Designing a minibinder against a gammaproteobacterial carbonic anhydrase

A protein surface that mixes hydrophobic and charged groups poses a problem: a binder must cover the greasy parts while compensating any polar group that it strips of water. The site considered here, on a carbonic anhydrase from Gammaproteobacteria, spread such a mixture across strands, helices and loops.

Target sequence: MENKKYTLLTCMDARLDPLEMSGFKDAEAFVIRNAGGRATDEAIDYMLLTKNFFNANEWWIIHHTDCLMGQMPDDKVSELPETIKNNLFLDLEQSVIEDIEKVRSHHLVSEDIILKGFIYNLEKSELINISE

Starting sequence of the 70-residue minibinder: GEAEEAERRLRDRYGDEFVERLRDLVENNPDDSVQPFEFYSPRDGYPVFFLFLAGFFKSFESFLEFLRRV

Modelled complex:
Amino acid sequence: MENKKYTLLTCMDARLDPLEMSGFKDAEAFVIRNAGGRATDEAIDYMLLTKNFFNANEWWIIHHTDCLMGQMPDDKVSELPETIKNNLFLDLEQSVIEDIEKVRSHHLVSEDIILKGFIYNLEKSELINISE
Amino acid sequence: GEAEEAERRLRDRYGDEFVERLRDLVENNPDDSVQPFEFYSPRDGYPVFFLFLAGFFKSFESFLEFLRRV
């Protein structure tokens, strides 16, 4: 696992192929997946691990259209573990912005990290850059 | 999508061993633990980290249904 430049954080949704979505080849990126592709404390810890031990200095956060975390019925929320509840979001674009801000404000994330946010449109198979 | 479609996509992308290890984790995981699932593809030299609460799901099928929409 040497010389990977990128770390991708995205959703566990089985319809996603993170490397195909991003255009990266297997040797170029680490892939971290959770419910919603959210920048949880644990996800940030893994991104830091890839930076500190493998020099992956460019991080992509990719959320997607038709994501359950953005469409969870209100009557189902109370049945969820807190871990899953914390990954819910109301607005897809804002969820990316919030996660970018959380990562940038993290005390161990230095300013030399290149951080980008995207929305993947499942219907069009198109990646849209939200952070630029 | 159905659980069968989610399983097929995972098997096509990561191979049979990945799917069987994931099934084992979900079906045999102690109920009181939260563990990341980590898999290294020998052919790709590439770790994939799934960060989820495996013990939450009653069966592999229910996990796959969750995966279809996450």

All structures and binding changes described here were computed, not measured. Each candidate was made from the running best, initially the starting design.

The first candidate carried Y46D in binder strand 2. The starting design had no reliable pose, so the tyrosine's partners were unknown. The predicted effect was weaker binding. The variant could not be placed reliably either, leaving the loss unexplained.

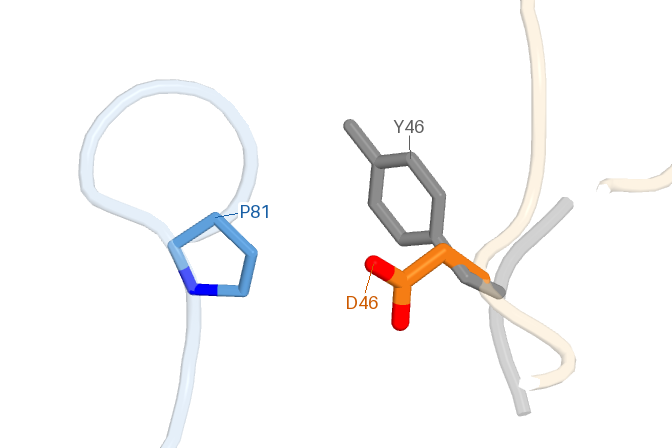
Y46D near target P81, with the old binder laid onto the new pose (old side chain gray, new one orange, target residues blue). Here and below, any dashes link polar atoms that lie close in one sampled model; only those that persist from model to model count as bonds in the text.

R13K replaced an arginine in binder helix 1 whose contacts were likewise unknown. Benchmarked against the running best, the variant ranked lower for predicted binding. Its placement remained uncertain, but since lysine kept the charge, arginine's reach or hydrogen bonding may have mattered.

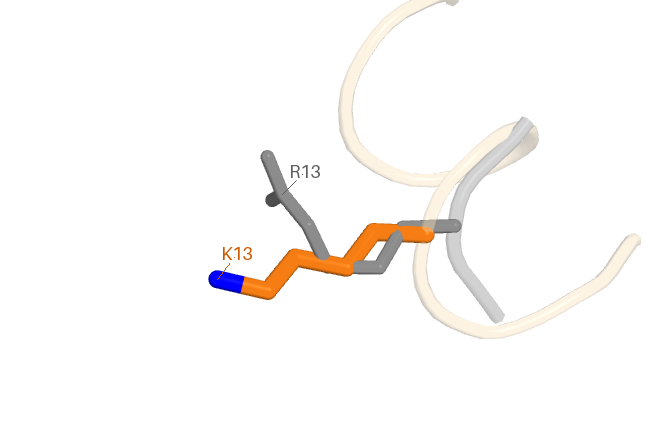
R13K, with the old binder laid onto the new pose and no target residue close enough to draw.

P36Y put tyrosine into binder strand 1, where the proline had no assignable partners. Set beside the running best, the variant was expected to bind more weakly. No dependable pose emerged to show why.

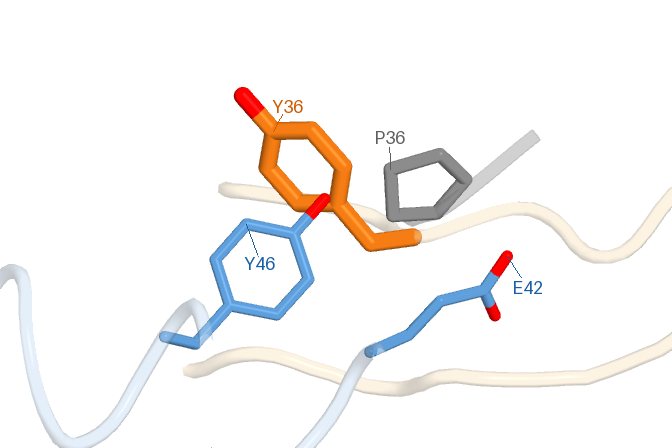
P36Y with target E42 and Y46.

L53P changed a binder loop leucine, also without known contacts. Against the target, the variant was predicted to perform better than the running best. The binder now took a defined pose, with P53 resting against target P81 and I84. Proline may have stiffened the loop in a shape suited to this nonpolar patch. L53P was carried forward.

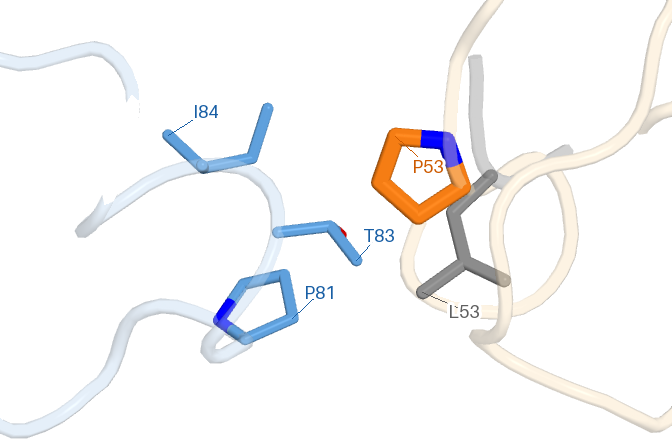
L53P with target P81, T83 and I84.

F49Y and L51G came together in binder strand 2. F49 had touched target I32 and Y46, while L51 lay against target I32, E42, A43 and Y46. Both hydrogen-bonded through their backbones to target R33, and F49 also to V31. The predicted effect was much weaker binding, and the pose became uncertain. Glycine probably removed packing and loosened the strand, although burying tyrosine's hydroxyl could also have been costly.

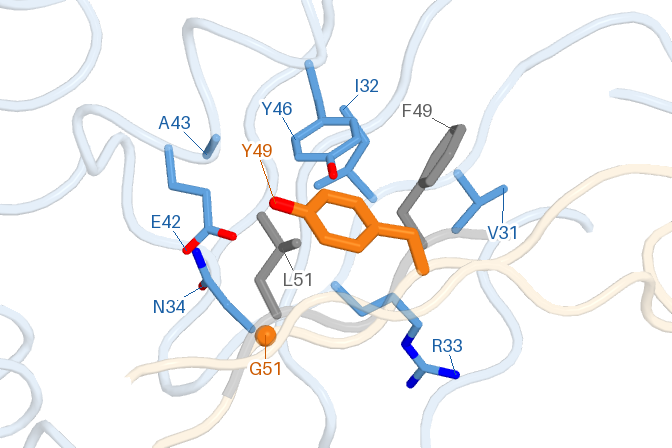
L51G and F49Y with target V31, I32, R33, E42, A43 and Y46.

The next candidate combined R13Y with L67K. Binder R13 had formed a salt bridge with target D17, while L67, in helix 3, touched target M12 and shared a backbone hydrogen bond with A14. The variant ranked far below the running best for computed binding and had no reliable pose. Losing an ion pair or placing a charge against methionine could each have contributed.

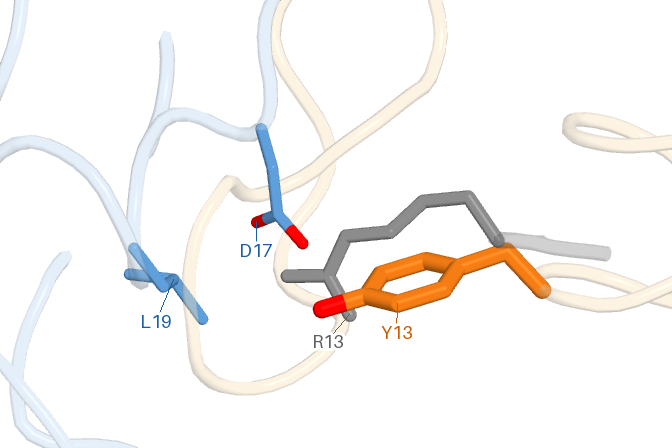
R13Y near target D17 and L19, with the variant laid onto the earlier design's pose.

L51Y enlarged the binder leucine that sat among target I32, E42, A43 and Y46. The variant was expected to bind far more weakly than the running best. Its contacts could not be assigned, but this space between a target strand and helix was probably too tight for tyrosine.

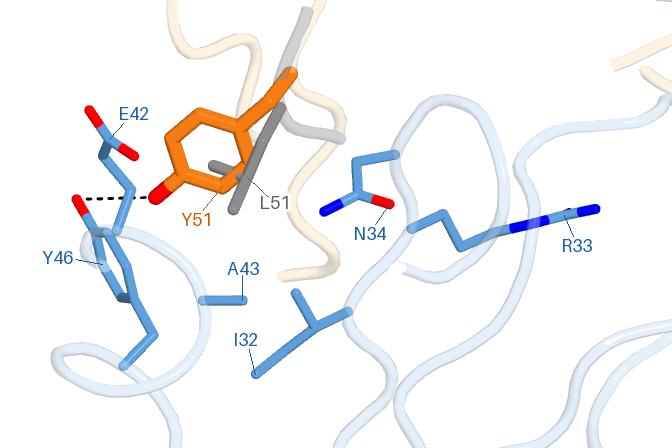
L51Y with target I32, R33, E42, A43 and Y46.

D44W and R69D altered two binder loops. D44 had only grazed target L19 and A27, and R69 had shared a backbone hydrogen bond with target L68. In the prediction, the variant performed worse than the running best and lost its defined pose. Either the added bulk or the reversed charge might have been responsible.

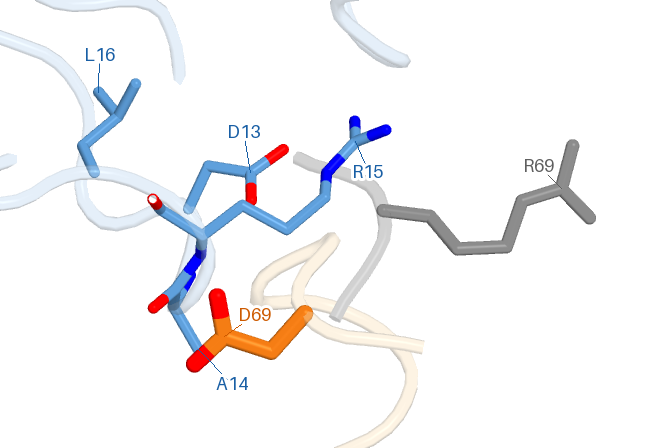
R69D near target D13, A14, R15 and L16, with the variant laid onto the earlier design's pose.

D44S changed the same lightly engaged aspartate and came with P47M, which replaced a strand 2 proline lying against target F30. The predicted effect was stronger binding. S44 brushed target D26 and A27, while M47 kept the F30 contact and added a backbone hydrogen bond with target V31. Binder Y46 shifted from target F30 to L19 and V31. Unlike proline, methionine has a backbone NH, which plausibly extended the strand pairing, though neither mutation was tested alone. Both were carried forward.

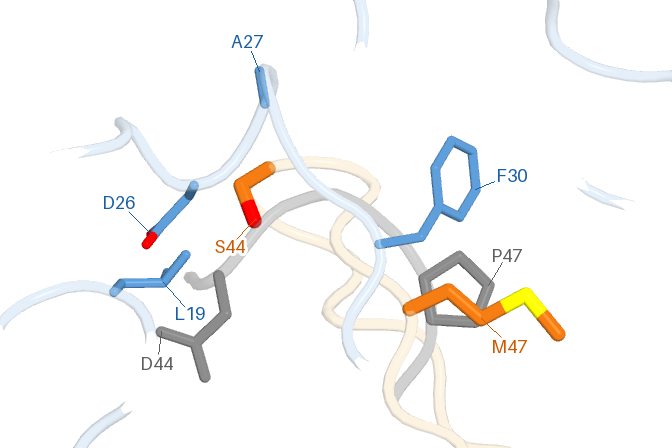
P47M and D44S with target L19, D26, A27 and F30.

R13Y was then tried alone. The binder arginine had paired with target D17 and hydrogen-bonded to the backbone of A14 and L16, despite lying near the like charge of target R33. The variant ranked below the running best for predicted binding. Tyrosine hydrogen-bonded to D17 and touched P18, but apparently could not replace the salt bridge and the bonds to the backbone. Binder M47 also lost its contacts with target F30 and V31.

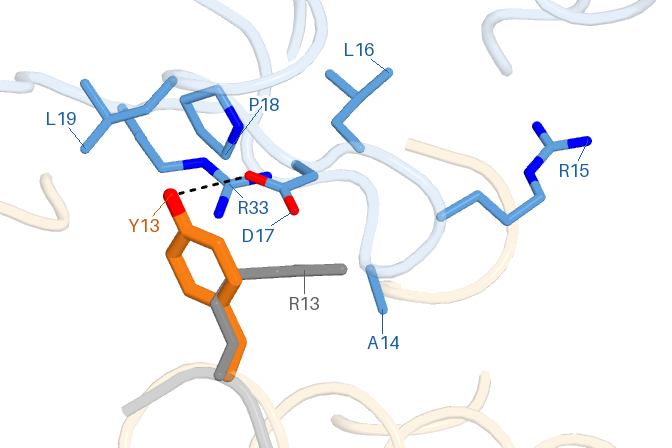
R13Y with target A14, L16, D17, P18 and R33.

R68A shortened an arginine in binder helix 3 that had pressed against target R15. The variant was expected to bind far more tightly than the running best. Alanine only skimmed target D13 and R15, so relief of repulsion between the arginines was the likely cause. Binder V70 gained contact with target M69, while binder R69 lost its backbone bond to target L68. R68A was carried forward.

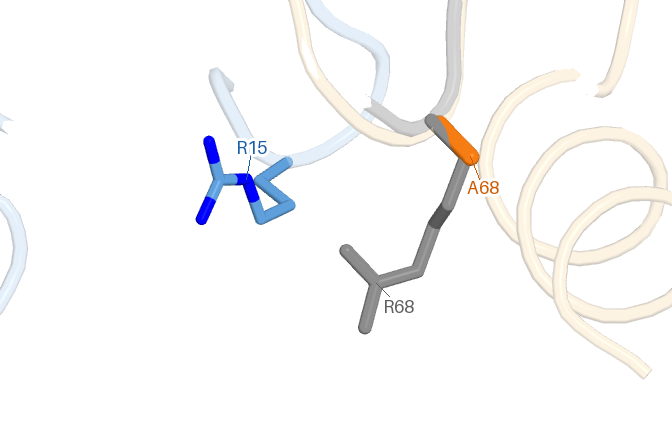
R68A with target R15.

Y14N replaced a tyrosine in binder helix 1 that had hydrogen-bonded to target R33. The variant was predicted to perform far worse than the running best, and its placement became unreliable. Asparagine was probably too short to reach the same partner.

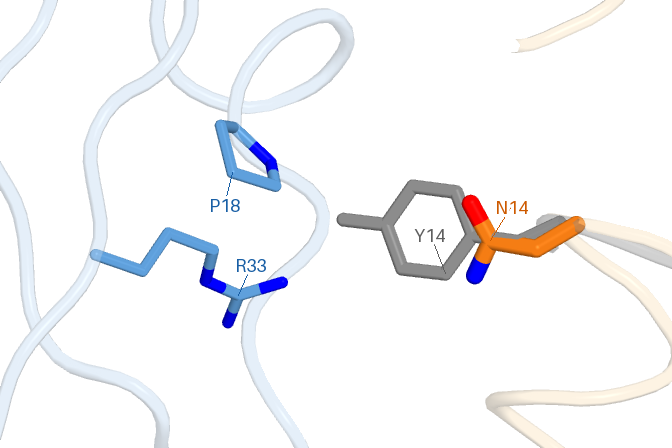
Y14N with target P18 and R33.

Y14D changed that tyrosine again, while P53D replaced the binder proline beside target P81 and I84. The computed effect was weaker binding. D14 found no steady partner, and D53 made only glancing contact with target P81 and T83. Lost reach and lost nonpolar packing were both plausible causes. The contacts did not explain why this pair cost less than Y14N.

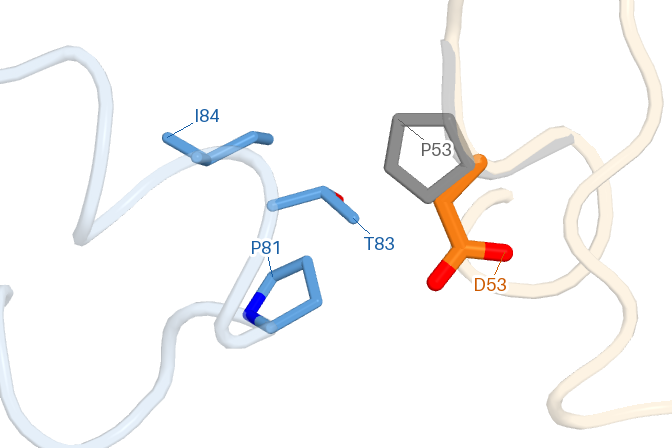
P53D with target P81, T83 and I84.

D32N was paired with L67Y. Binder D32, in a loop, had scarcely reached target P81 and T83, whereas L67 had engaged target M12 and A14. Benchmarked against the running best, the variant ranked far lower for predicted binding. It had no dependable pose. Tyrosine may have crowded M12, but a contribution from D32N could not be excluded.

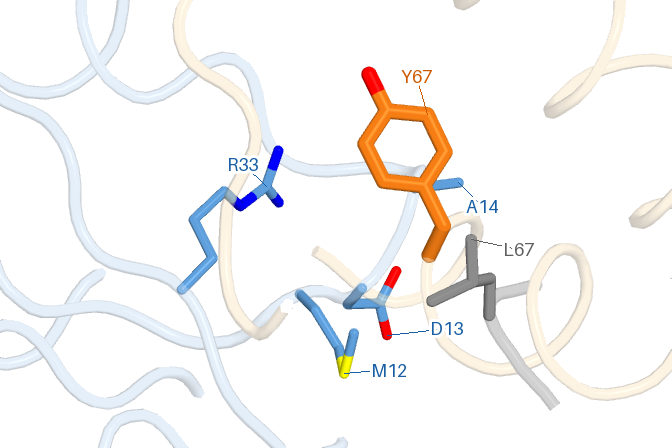
L67Y near target M12, D13, A14 and R33, with the variant laid onto the earlier design's pose.

F63R and L67Y changed two residues of binder helix 3 that had both touched target M12. The variant was expected to bind much more weakly than the running best and could not be placed with confidence. Charge, bulk or both probably disrupted the hydrophobic cover over the methionine.

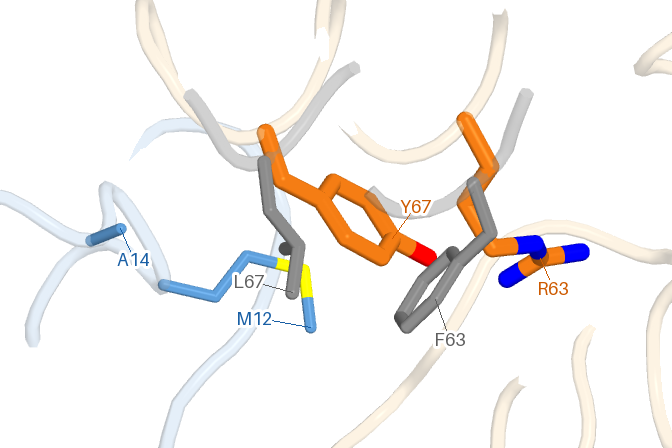
L67Y and F63R with target M12 and A14.

F56R replaced a binder loop phenylalanine that had leaned on target P81. Against the target, the modelled variant performed worse than the running best. Arginine still reached P81, but binder P53 lost that contact, and binder F66 lost target A35 and I84. The aromatic ring may therefore have helped to position its neighbours.

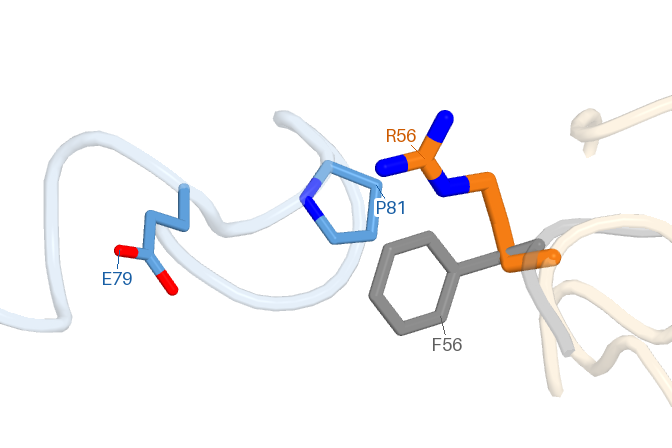
F56R with target E79 and P81.

The best design overall carried D44S, P47M, L53P and R68A. It ranked far above the start for predicted binding, and its interface was modelled with confidence.

Final sequence: GEAEEAERRLRDRYGDEFVERLRDLVENNPDDSVQPFEFYSPRSGYMVFFLFPAGFFKSFESFLEFLARV

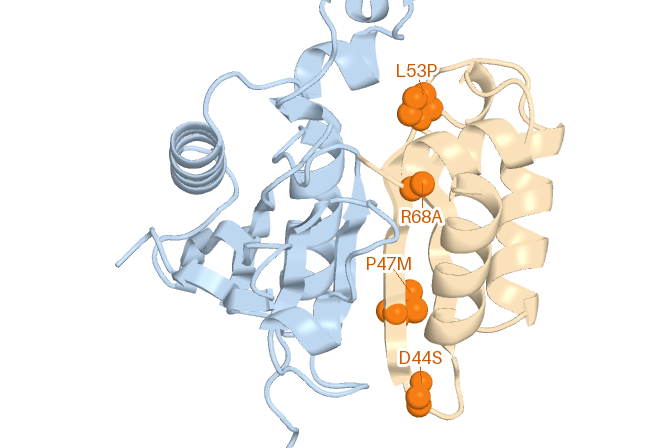
The whole final complex, with the target pale blue, the binder pale orange and the side chains that differ from the start as orange spheres.

For this target, the predictions favored a binder strand paired with the backbone of target V31 and R33. Along it, hydrophobic binder residues M47, F49 and L51 covered target F30, I32 and Y46, with leucine preferred to tyrosine at position 51. Methionine at 47 and serine at 44 were supported only as a pair. Binder F63 and L67 supplied nonpolar cover for target M12, although they were changed only in double mutants, and binder P53 and F56 did the same around target P81.

Among the binder's polar contacts, the predictions favored long side chains: arginine at 13 for target D17 and the nearby backbone, and tyrosine at 14 for target R33. At binder position 68 they favored small, neutral alanine. They disfavored arginine pressed against target R15, charges introduced into the hydrophobic patches, and shortened side chains where a polar partner lay at full reach.